# Fitting a minibinder to a PRISE-like Rossmann-fold protein

How can a small protein cover exposed aromatic rings while also satisfying the charges and backbone groups around them? That is the problem posed by this site on a PRISE-like Rossmann-fold domain-containing protein from leotiomyceta. The 64-residue binder meets it with two helices joined by a long, acidic loop.

Target sequence: MPNVALITGGNGISGGAILEYLVNNTTGQEWSKIIVTSRSPFKTTVQDPRITFIALDLSKKSDTLVQEMGSTCAEVTHAYFSSYVHKDDFKDLNIANEQLFQNFLDALITVAPRLQNCTLQTGGKHYNVHLGPVPSPAREEEKRRESPIGNFYFQQEDYLIQRQQGQSWSWNVIRPEAIIGHTSKPNGMNSALTFALYLLVCKELGEEAKMPTNQVYWEGYDDLSDSRLIADLTIWASTTHKSRNQAFNVANGDYFSWRYLWPRIAQHLGASATSDQKFMKPRPLEGSTQLEFSLAEWSVGKREAWDRICDKNGCPEAKATWESGTWAFQDWVFQRTWSATLSINKARKLGWTGHIDSFQSLTDAFDKFVELRQIPPYK

Starting binder: QELTDEQGLQLNAKLMDIFAHGGGDGITDDDPDDSDESDDRRDDFFDDMAKLFLDFFRKRRERQ

Predicted structure:
């Protein structure tokens, strides 16, 4: 019997990557149907007769979701949940995301009697990496650390495990770090896009493309999670017997320092940067925050240079991509003074073999942005 | 500068969620809308959240 996928968050980087993985790496004999859902209208760059779209608002009650999923989802064998909802009030945000998953899972169990696996994607917030220095690399077997403000990842995982008890289907949890990939429209929450905008403008202006971070983050260790690798691990974990009922970290596996990676991606785009970048501010204490300079401040007045790049390279539609540059968001990433990496040894010990160099992740993302006309050709 | 320490931690957690999900479907508290302008407003909204957090930390350092 062929598998049938249900993917939530179809417009997102992870949901889109799972869809692309199934389209590009599986046959109709293995996977006969790929059902994609999102709250917003679905936009995709892939074509495949197996794809079916359902518009679903996962914030609705389970009975409503059952009705809307209907017979379309009756053959689902594997469900992949990577959806998220933002709320201004933090208590409301936690409640909403807990209910979002609970309503989805309850409806799924009701409509899909052939369910074999449900997979939940969370992330590095599970390990408190956002709150300050923690032991690195983080390991899946670590005891949960208390969150002074709550963490809905824990309630989502607990509900998944509880609902699975005594059932024939298995659960998985997938925990990426910083995600690198693409979406059909420019997505400013993907750091690769803002990197490309910054580096190409530095090239146009003839300016050194210094990484606006601090000495500790520059010299420390980091990792990335390529969306294709997330998809590869997700499909492997959900279809492999010995990976059942487990959580897995996902990271590229090269564990780099920005000191050595940043100059390589800058050179790839034709910008100038060096591993011997000088910092004028003193070395910060670990656990504090510091930037050498602000990208948000730097970006003011740079639209004209971006527009010139787009015109010179015959890609005027990429001018609008400047609006997706998230300069302060990138400042938030760069101001950290601690390493936060994930161990991937658990999946490797069970036979998962996926890997990618983070340089390749970033440069493949840049090439995909060119293909999608989100940035101009850069050669 | 009206953020308490707890509100600053909450804001940081929100930014981490957005970062970890690549913006997800780009959904906010706003009504669903498929216009290209709504996507740009989402990115600006999340970027403004980051500005608020950075200002909170700068002011906290100045108090020490």
């Amino acid at each position: 019997m062929p598998n049938v996928a249900l993917i939530t968050g179809g417009n997102g980087i992870s949901g889109g990557a799972i869809l692309e993985y199934l389209v590009n790496n599986t046959t109709g004999q293995e996977w006969s149907k790929i059902i994609v859902t999102s709250r917003s209208p679905f936009k995709t760059t892939v074509q495949d007769p197996r794809i079916t779209f359902i518009a679903l608002d996962l914030s609705k009650k389970s009975d409503t979701l059952v009705q809307e999923m209907g017979s379309t989802c009756a053959e689902v064998t594997h469900a992949y949940f990577s959806s998220y909802v933002h709320k201004d009030d933090f208590k409301d945000l936690n409640i909403a995301n807990e209910q979002l998953f609970q309503n989805f899972l309850d409806a799924l169990i009701t409509v899909a009697p052939r369910l074999q696996n449900c997979t939940l994607q969370t992330g590095g917030k599970h390990y408190n990496v956002h709150l300050g220095p923690v032991p690195s690399p983080a390991r899946e077997e670590e005891k949960r650390r208390e969150s002074p403000i709550g963490n809905f990842y824990f309630q989502q995982e607990d509900y998944l495990i509880q609902r699975q008890q005594g059932q024939s289907w298995s659960w998985n949890v997938i925990r990426p770090e910083a995600i690198i990939g693409h979406t059909s429209k420019p997505n400013g929450m993907n750091s690769a896009l803002t990197f490309a905008l910054y580096l190409l403008v530095c090239k146009e202006l003839g300016e050194e493309a210094k990484m606006p971070t601090n000495q500790v983050y520059w010299e420390g260790y980091d990792d990335l999670s390529d969306s294709r690798l997330i998809a590869d691990l997700t499909i492997w974990a959900s279809t492999t017997h010995k990976s059942r009922n487990q959580a897995f970290n996902v990271a590229n596996g090269d564990y780099f320092s920005w000191r050595y990676l940043w100059p390589r991606i800058a050179q790839h785009l034709g910008a100038s940067a060096t591993s011997d970048q000088k910092f004028m501010k003193p070395r910060p204490l670990e656990g504090s925050t510091q930037l050498e300079f602000s990208l948000a401040e730097w970006s003011v007045g740079k639209r004209e240079a971006w527009d010139r790049i787009c015109d010179k390279n015959g890609c005027p539609e990429a001018k609008a991509t400047w609006e997706s540059g998230t300069w302060a968001f990138q400042d938030w990433v760069f101001q950290r003074t601690w390493s936060a990496t994930l161990s991937i040894n658990k999946a490797r010990k069970l036979g998962w073999t996926g890997h990618i160099d983070s340089f390749q992740s970033l440069t493949d993302a840049f090439d995909k942005f060119v293909e999608l006309r989100q940035i101009p050709p850069y050669k | 500068q009206e953020l308490t320490d707890e509100q600053g931690l909450q804001l940081n957690a929100k930014l981490m969620d957005i970062f970890a999900h690549g913006g997800g479907d780009g959904i906010t508290d706003d009504d669903p809308d498929d216009s290209d302008e709504s996507d740009d407003r989402r990115d600006d909204f999340f970027d403004d959240m980051a500005k608020l957090f950075l200002d909170f930390f700068r002011k906290r350092r100045e108090r020490q």

Every structure and change in binding described here is predicted, not measured. Each step alters the template, meaning the best design so far.

## 1. Asp30→Leu

Binder Asp30 sits in the loop and makes no lasting contact with the target. Asp30→Leu makes for an essentially unchanged binder in the prediction, so the template stays. Leucine finds no partner either, which probably explains why trading a charge for a hydrocarbon matters little.

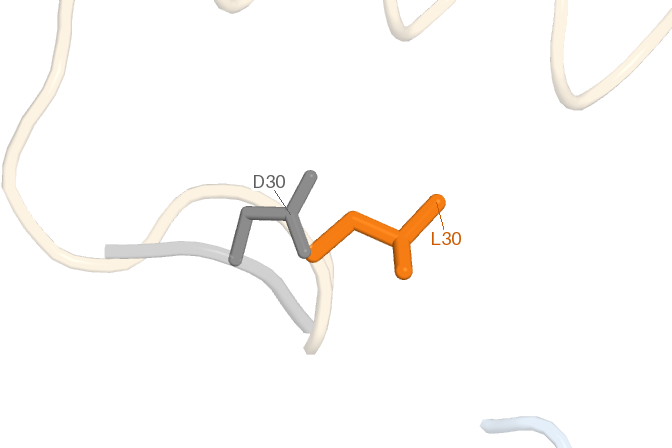
Asp30→Leu, with the old side chain gray and the new one orange; target residues, blue in other close-ups, are too distant to appear. In every panel, a dashed line is a polar contact in that particular model; the text counts only contacts that most of the models share.

## 2. Arg42→Asn

Binder Arg42, in the second helix, has no stable partner on the target. Following Arg42→Asn, the complex shows about the same predicted binding, and the template is retained. Asparagine is equally unengaged. Binder Asp36 loses its salt bridges to target Lys43 and Lys185, suggesting that they contribute little.

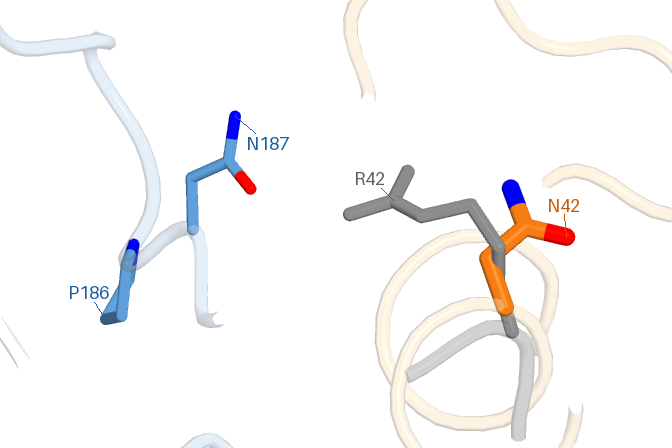
Arg42→Asn, with target Pro186 and Asn187.

## 3. Asn12→Phe

In the first helix, binder Asn12 hydrogen-bonds to target Trp332 and the backbone of target His130. The binder with Asn12→Phe is predicted to underperform the template by a wide margin and is discarded. No reliable bound structure emerges. Phenylalanine cannot reproduce the amide's hydrogen bonds, and its ring may also be too bulky.

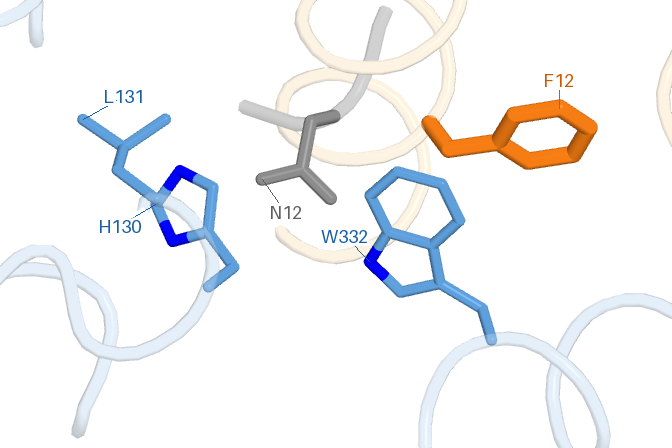
Asn12→Phe, with target His130, Leu131 and Trp332.

## 4. Ile27→Phe

Ile27, in the binder's loop, rests against target Arg39 and Val85. The Ile27→Phe variant brings no clear gain or loss in computed binding and is not adopted. The ring only grazes target Arg39 and His86, so its extra size apparently adds no useful packing.

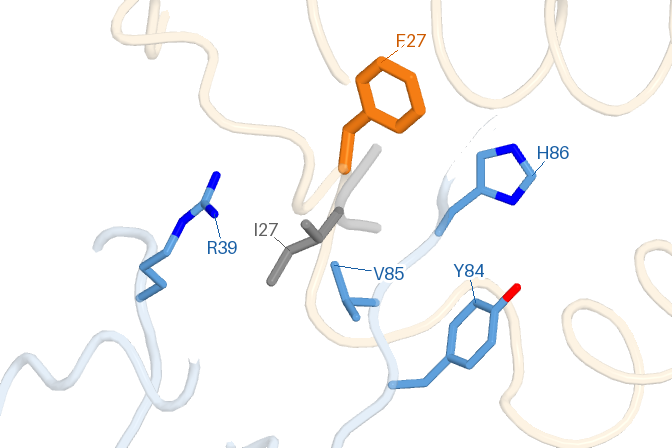
Ile27→Phe, with target Arg39, Tyr84, Val85 and His86.

## 5. Leu15→Ala

The binder is altered by Leu15→Ala, shortening a first-helix side chain that lies against target Phe329 and Trp332. Its predicted grip loosens, so leucine stays. The variant cannot be placed with confidence, but a methyl group probably leaves those rings poorly covered, however well alanine suits a helix.

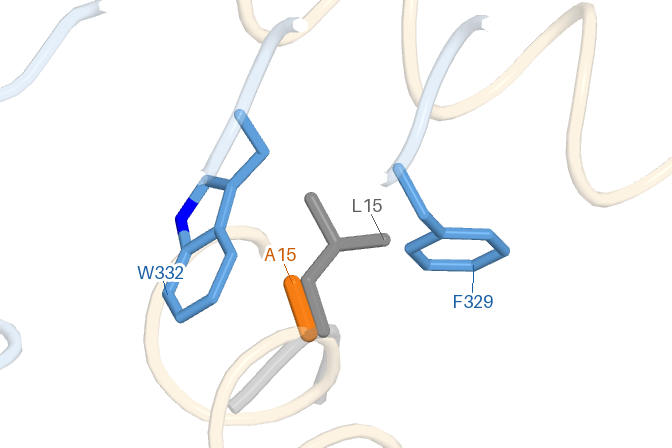
Leu15→Ala, with target Phe329 and Trp332.

## 6. Asn12→Asp and Gly23→Ala

Binder Asn12 hydrogen-bonds to target His130 and Trp332, while Gly23, in the binder's loop, brushes target Met189. Together, Asn12→Asp and Gly23→Ala are expected to weaken binding, and neither is kept.

There is no trustworthy structure to inspect. Aspartate has asparagine's shape but, like phenylalanine, lacks a side-chain hydrogen-bond donor, which could account for both results at this position. Alanine might also restrict the loop, and this step cannot separate the effects.

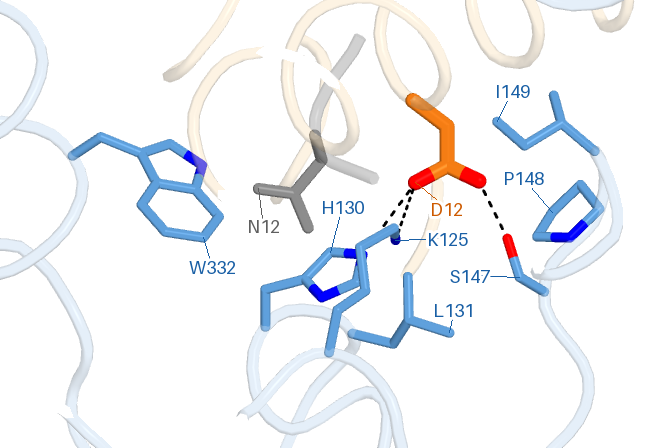
Asn12→Asp, with nearby target residues including Lys125, His130 and Trp332.

## 7. His21→Met

Binder His21 ends the first helix, in contact with target Tyr84 and Tyr153. Against the target, His21→Met makes for a binder of similar predicted strength, and histidine remains. Methionine lightly touches both tyrosines and target Ser82, Gln121, Thr122 and Ile179. Broad, loose contact may roughly replace the ring's closer fit.

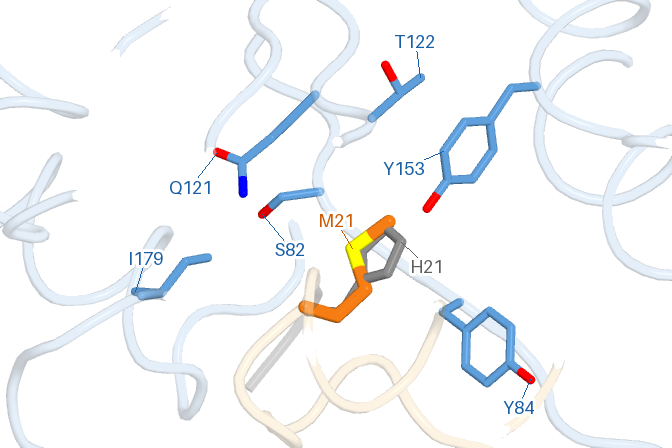
His21→Met, with target Ser82, Tyr84, Gln121, Thr122, Tyr153 and Ile179.

## 8. Phe45→Lys

Binder Phe45, in the second helix, leans on target His86. Following Phe45→Lys, the complex shows improved binding in the model, and Lys45 enters the template. It forms a salt bridge with target Asp88. Pairing with that carboxylate seems to be worth more than the aromatic contact it replaces.

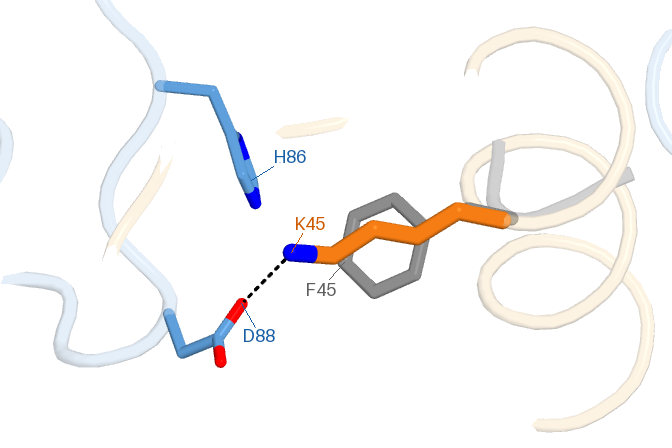
Phe45→Lys, with target His86 and Asp88.

## 9. Ala20→Glu and Asp40→Leu

Ala20, in the binder's first helix, just reaches target Tyr153 and Ile179; Asp40, in its second, has no persistent contact. The binder with Ala20→Glu and Asp40→Leu is predicted to outbind the template, and both substitutions carry forward.

Glu20 fits against target Gly123 and hydrogen-bonds to target Tyr153 and the backbone of Gly124 and Lys125. Backbone NH groups are good partners for a carboxylate and can offset the cost of removing it from water. Binder Leu40 meanwhile lies against target Glu323. Either substitution, or both, could supply the gain.

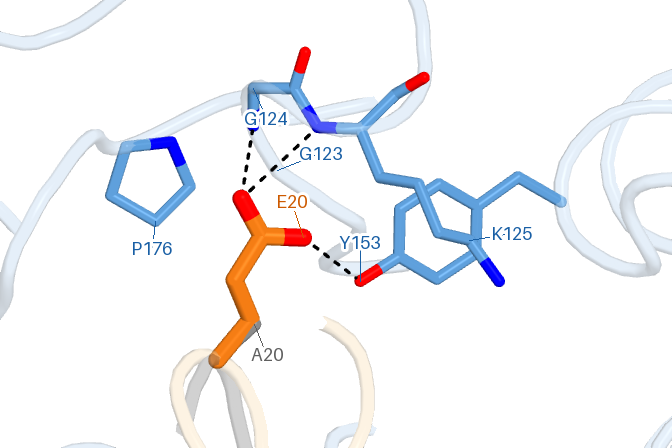
Ala20→Glu, with target Gly123, Gly124, Lys125, Tyr153 and Pro176.

## 10. Leu15→Lys and Gly26→Ser

Binder Leu15 covers target Phe329 and Trp332, and Gly26, in the binder's loop, skims target Tyr84. The variant with Leu15→Lys and Gly26→Ser is one to drop: its predicted binding is far worse. No dependable arrangement of the complex results. Burying a charge against the rings is a plausible cause, consistent with the cost of removing hydrophobic bulk in step 5, though serine may contribute.

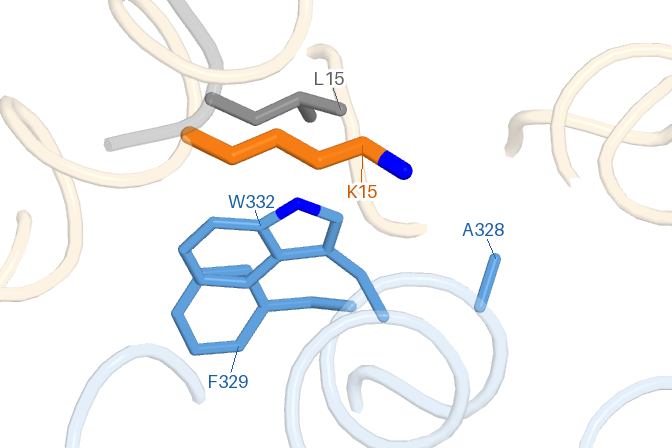
Leu15→Lys, with target Ala328, Phe329 and Trp332.

## 11. Phe46→Leu

The binder is altered by Phe46→Leu, removing a second-helix ring that contacts target His86 and Met189. Its modelled hold on the target weakens, and phenylalanine stays.

Leucine keeps Met189 but exchanges His86 for target Thr326 and Phe329. Elsewhere, binder Ile18 loses target Phe329, and binder Ile27 loses target Arg39 and Val85. The cost may lie in this wider rearrangement.

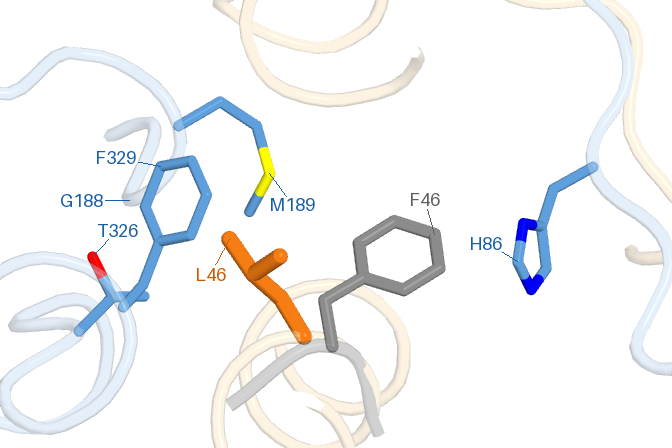
Phe46→Leu, with target His86, Gly188, Met189, Thr326 and Phe329.

## 12. Pro32→Asn

In the current template, loop residue Pro32 has no consistent contact with the target. Pro32→Asn is expected to leave binding much as it is and is not carried forward. Asparagine also stays unengaged, and proline's rigidity appears dispensable here.

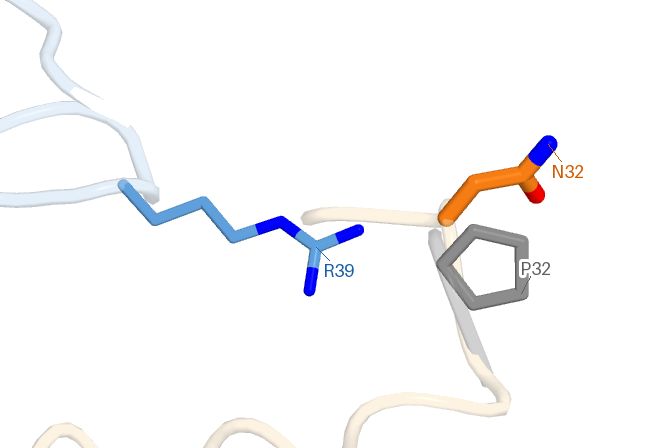
Pro32→Asn, with target Arg39.

## 13. Asp34→Ser and Phe46→Val

Asp34, in the binder's loop, sits against target Ser40 and Pro41, while binder Phe46 meets target His86 and Met189. Combining Asp34→Ser and Phe46→Val makes for a binder predicted to be about as good as the template, which stands.

Serine touches the same partners more faintly, and valine contacts target Met189 and Phe329. Valine gives up His86 just as leucine does, so that loss alone is a poor explanation for step 11. Serine might compensate, but the contacts do not explain the difference.

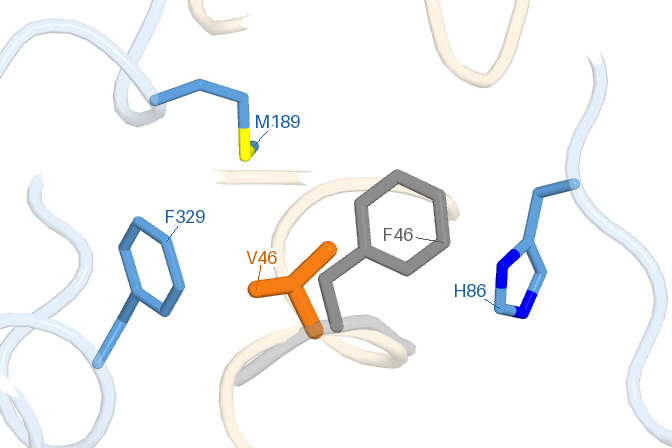
Phe46→Val, with target His86, Met189 and Phe329.

## 14. Asp44→Arg

Binder Asp44, in the second helix, makes glancing contact with target Glu323. Following Asp44→Arg, the complex shows stronger computed binding, and Arg44 joins the template. It forms a salt bridge with Glu323. Replacing a like-charge neighbour with an attractive one is the likely reason, although the binder's loop contacts also shift.

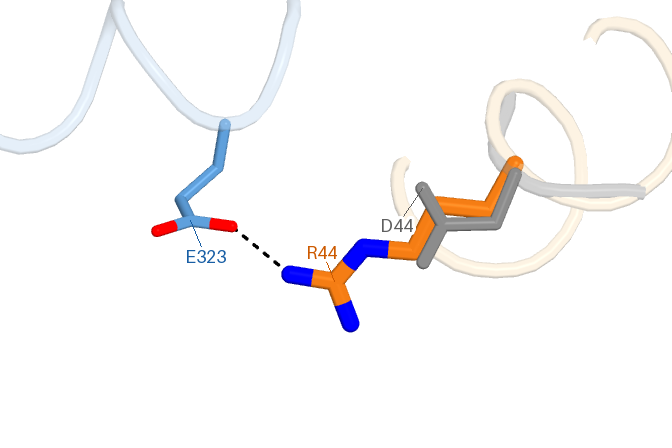
Asp44→Arg, with target Glu323.

## 15. Gly26→Val and Phe57→Gln

Binder Gly26 now shares a backbone hydrogen bond with target Tyr84, and binder Phe57, late in the second helix, rests on target Thr289. The binder with Gly26→Val and Phe57→Gln outbinds the template in the prediction and replaces it.

Val26 lies against Tyr84 while its backbone hydrogen-bonds to target Arg39, and Gln57 hydrogen-bonds to target Gln335. New backbone bonds also join binder Gly23 to target Ile13 and binder Asp25 to Tyr84. Valine may steady the loop and glutamine may suit its polar neighbour, but neither is tested alone.

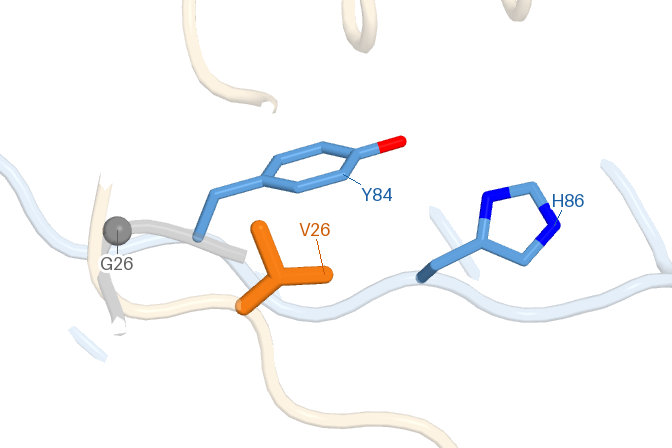
Gly26→Val, with the old binder overlaid on the new pose beside target Tyr84 and His86.

## What this target wants from a binder

The best design of the series carries Ala20→Glu, Gly26→Val, Asp40→Leu, Asp44→Arg, Phe45→Lys and Phe57→Gln. It is predicted to bind far better than the starting design, and its interface is modelled with confidence.

Final binder: QELTDEQGLQLNAKLMDIFEHGGGDVITDDDPDDSDESDLRRDRKFDDMAKLFLDFQRKRRERQ

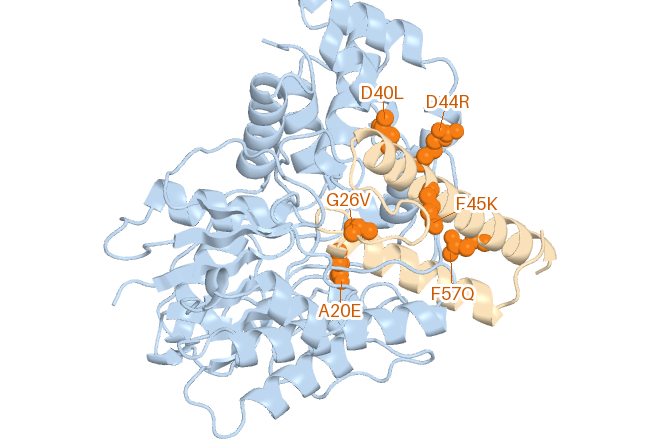
The final complex, with the target pale blue, the binder pale orange and side chains that differ from the start as orange spheres.

In the binder's first helix, the predictions favor a substantial hydrophobic side chain at position 15, which joins Met16 and Phe19 around target Trp332, and a small amide at position 12. Carboxylates fit where partners await them: binder Asp17 pairs with target Lys125, and Glu20 accepts hydrogen bonds from the adjoining target backbone.

In the second helix, they favor positive residues at 44 and 45, facing target Glu323 and Asp88, each supported by a single substitution. Phenylalanine is preferred to leucine at 46, while binder Asp47 hydrogen-bonds to the target backbone from Trp327 to Phe329. Binder Glu20 with Leu40, and Val26 with Gln57, are supported only as pairs.

The predictions argue against shrinking or charging binder position 15 and against a ring or an acid at 12, although the evidence on charge comes from paired substitutions. The changes tried at 21 and 27 offer little, as do those at 30, 32 and 42, where neither the old nor the new side chain engages the target.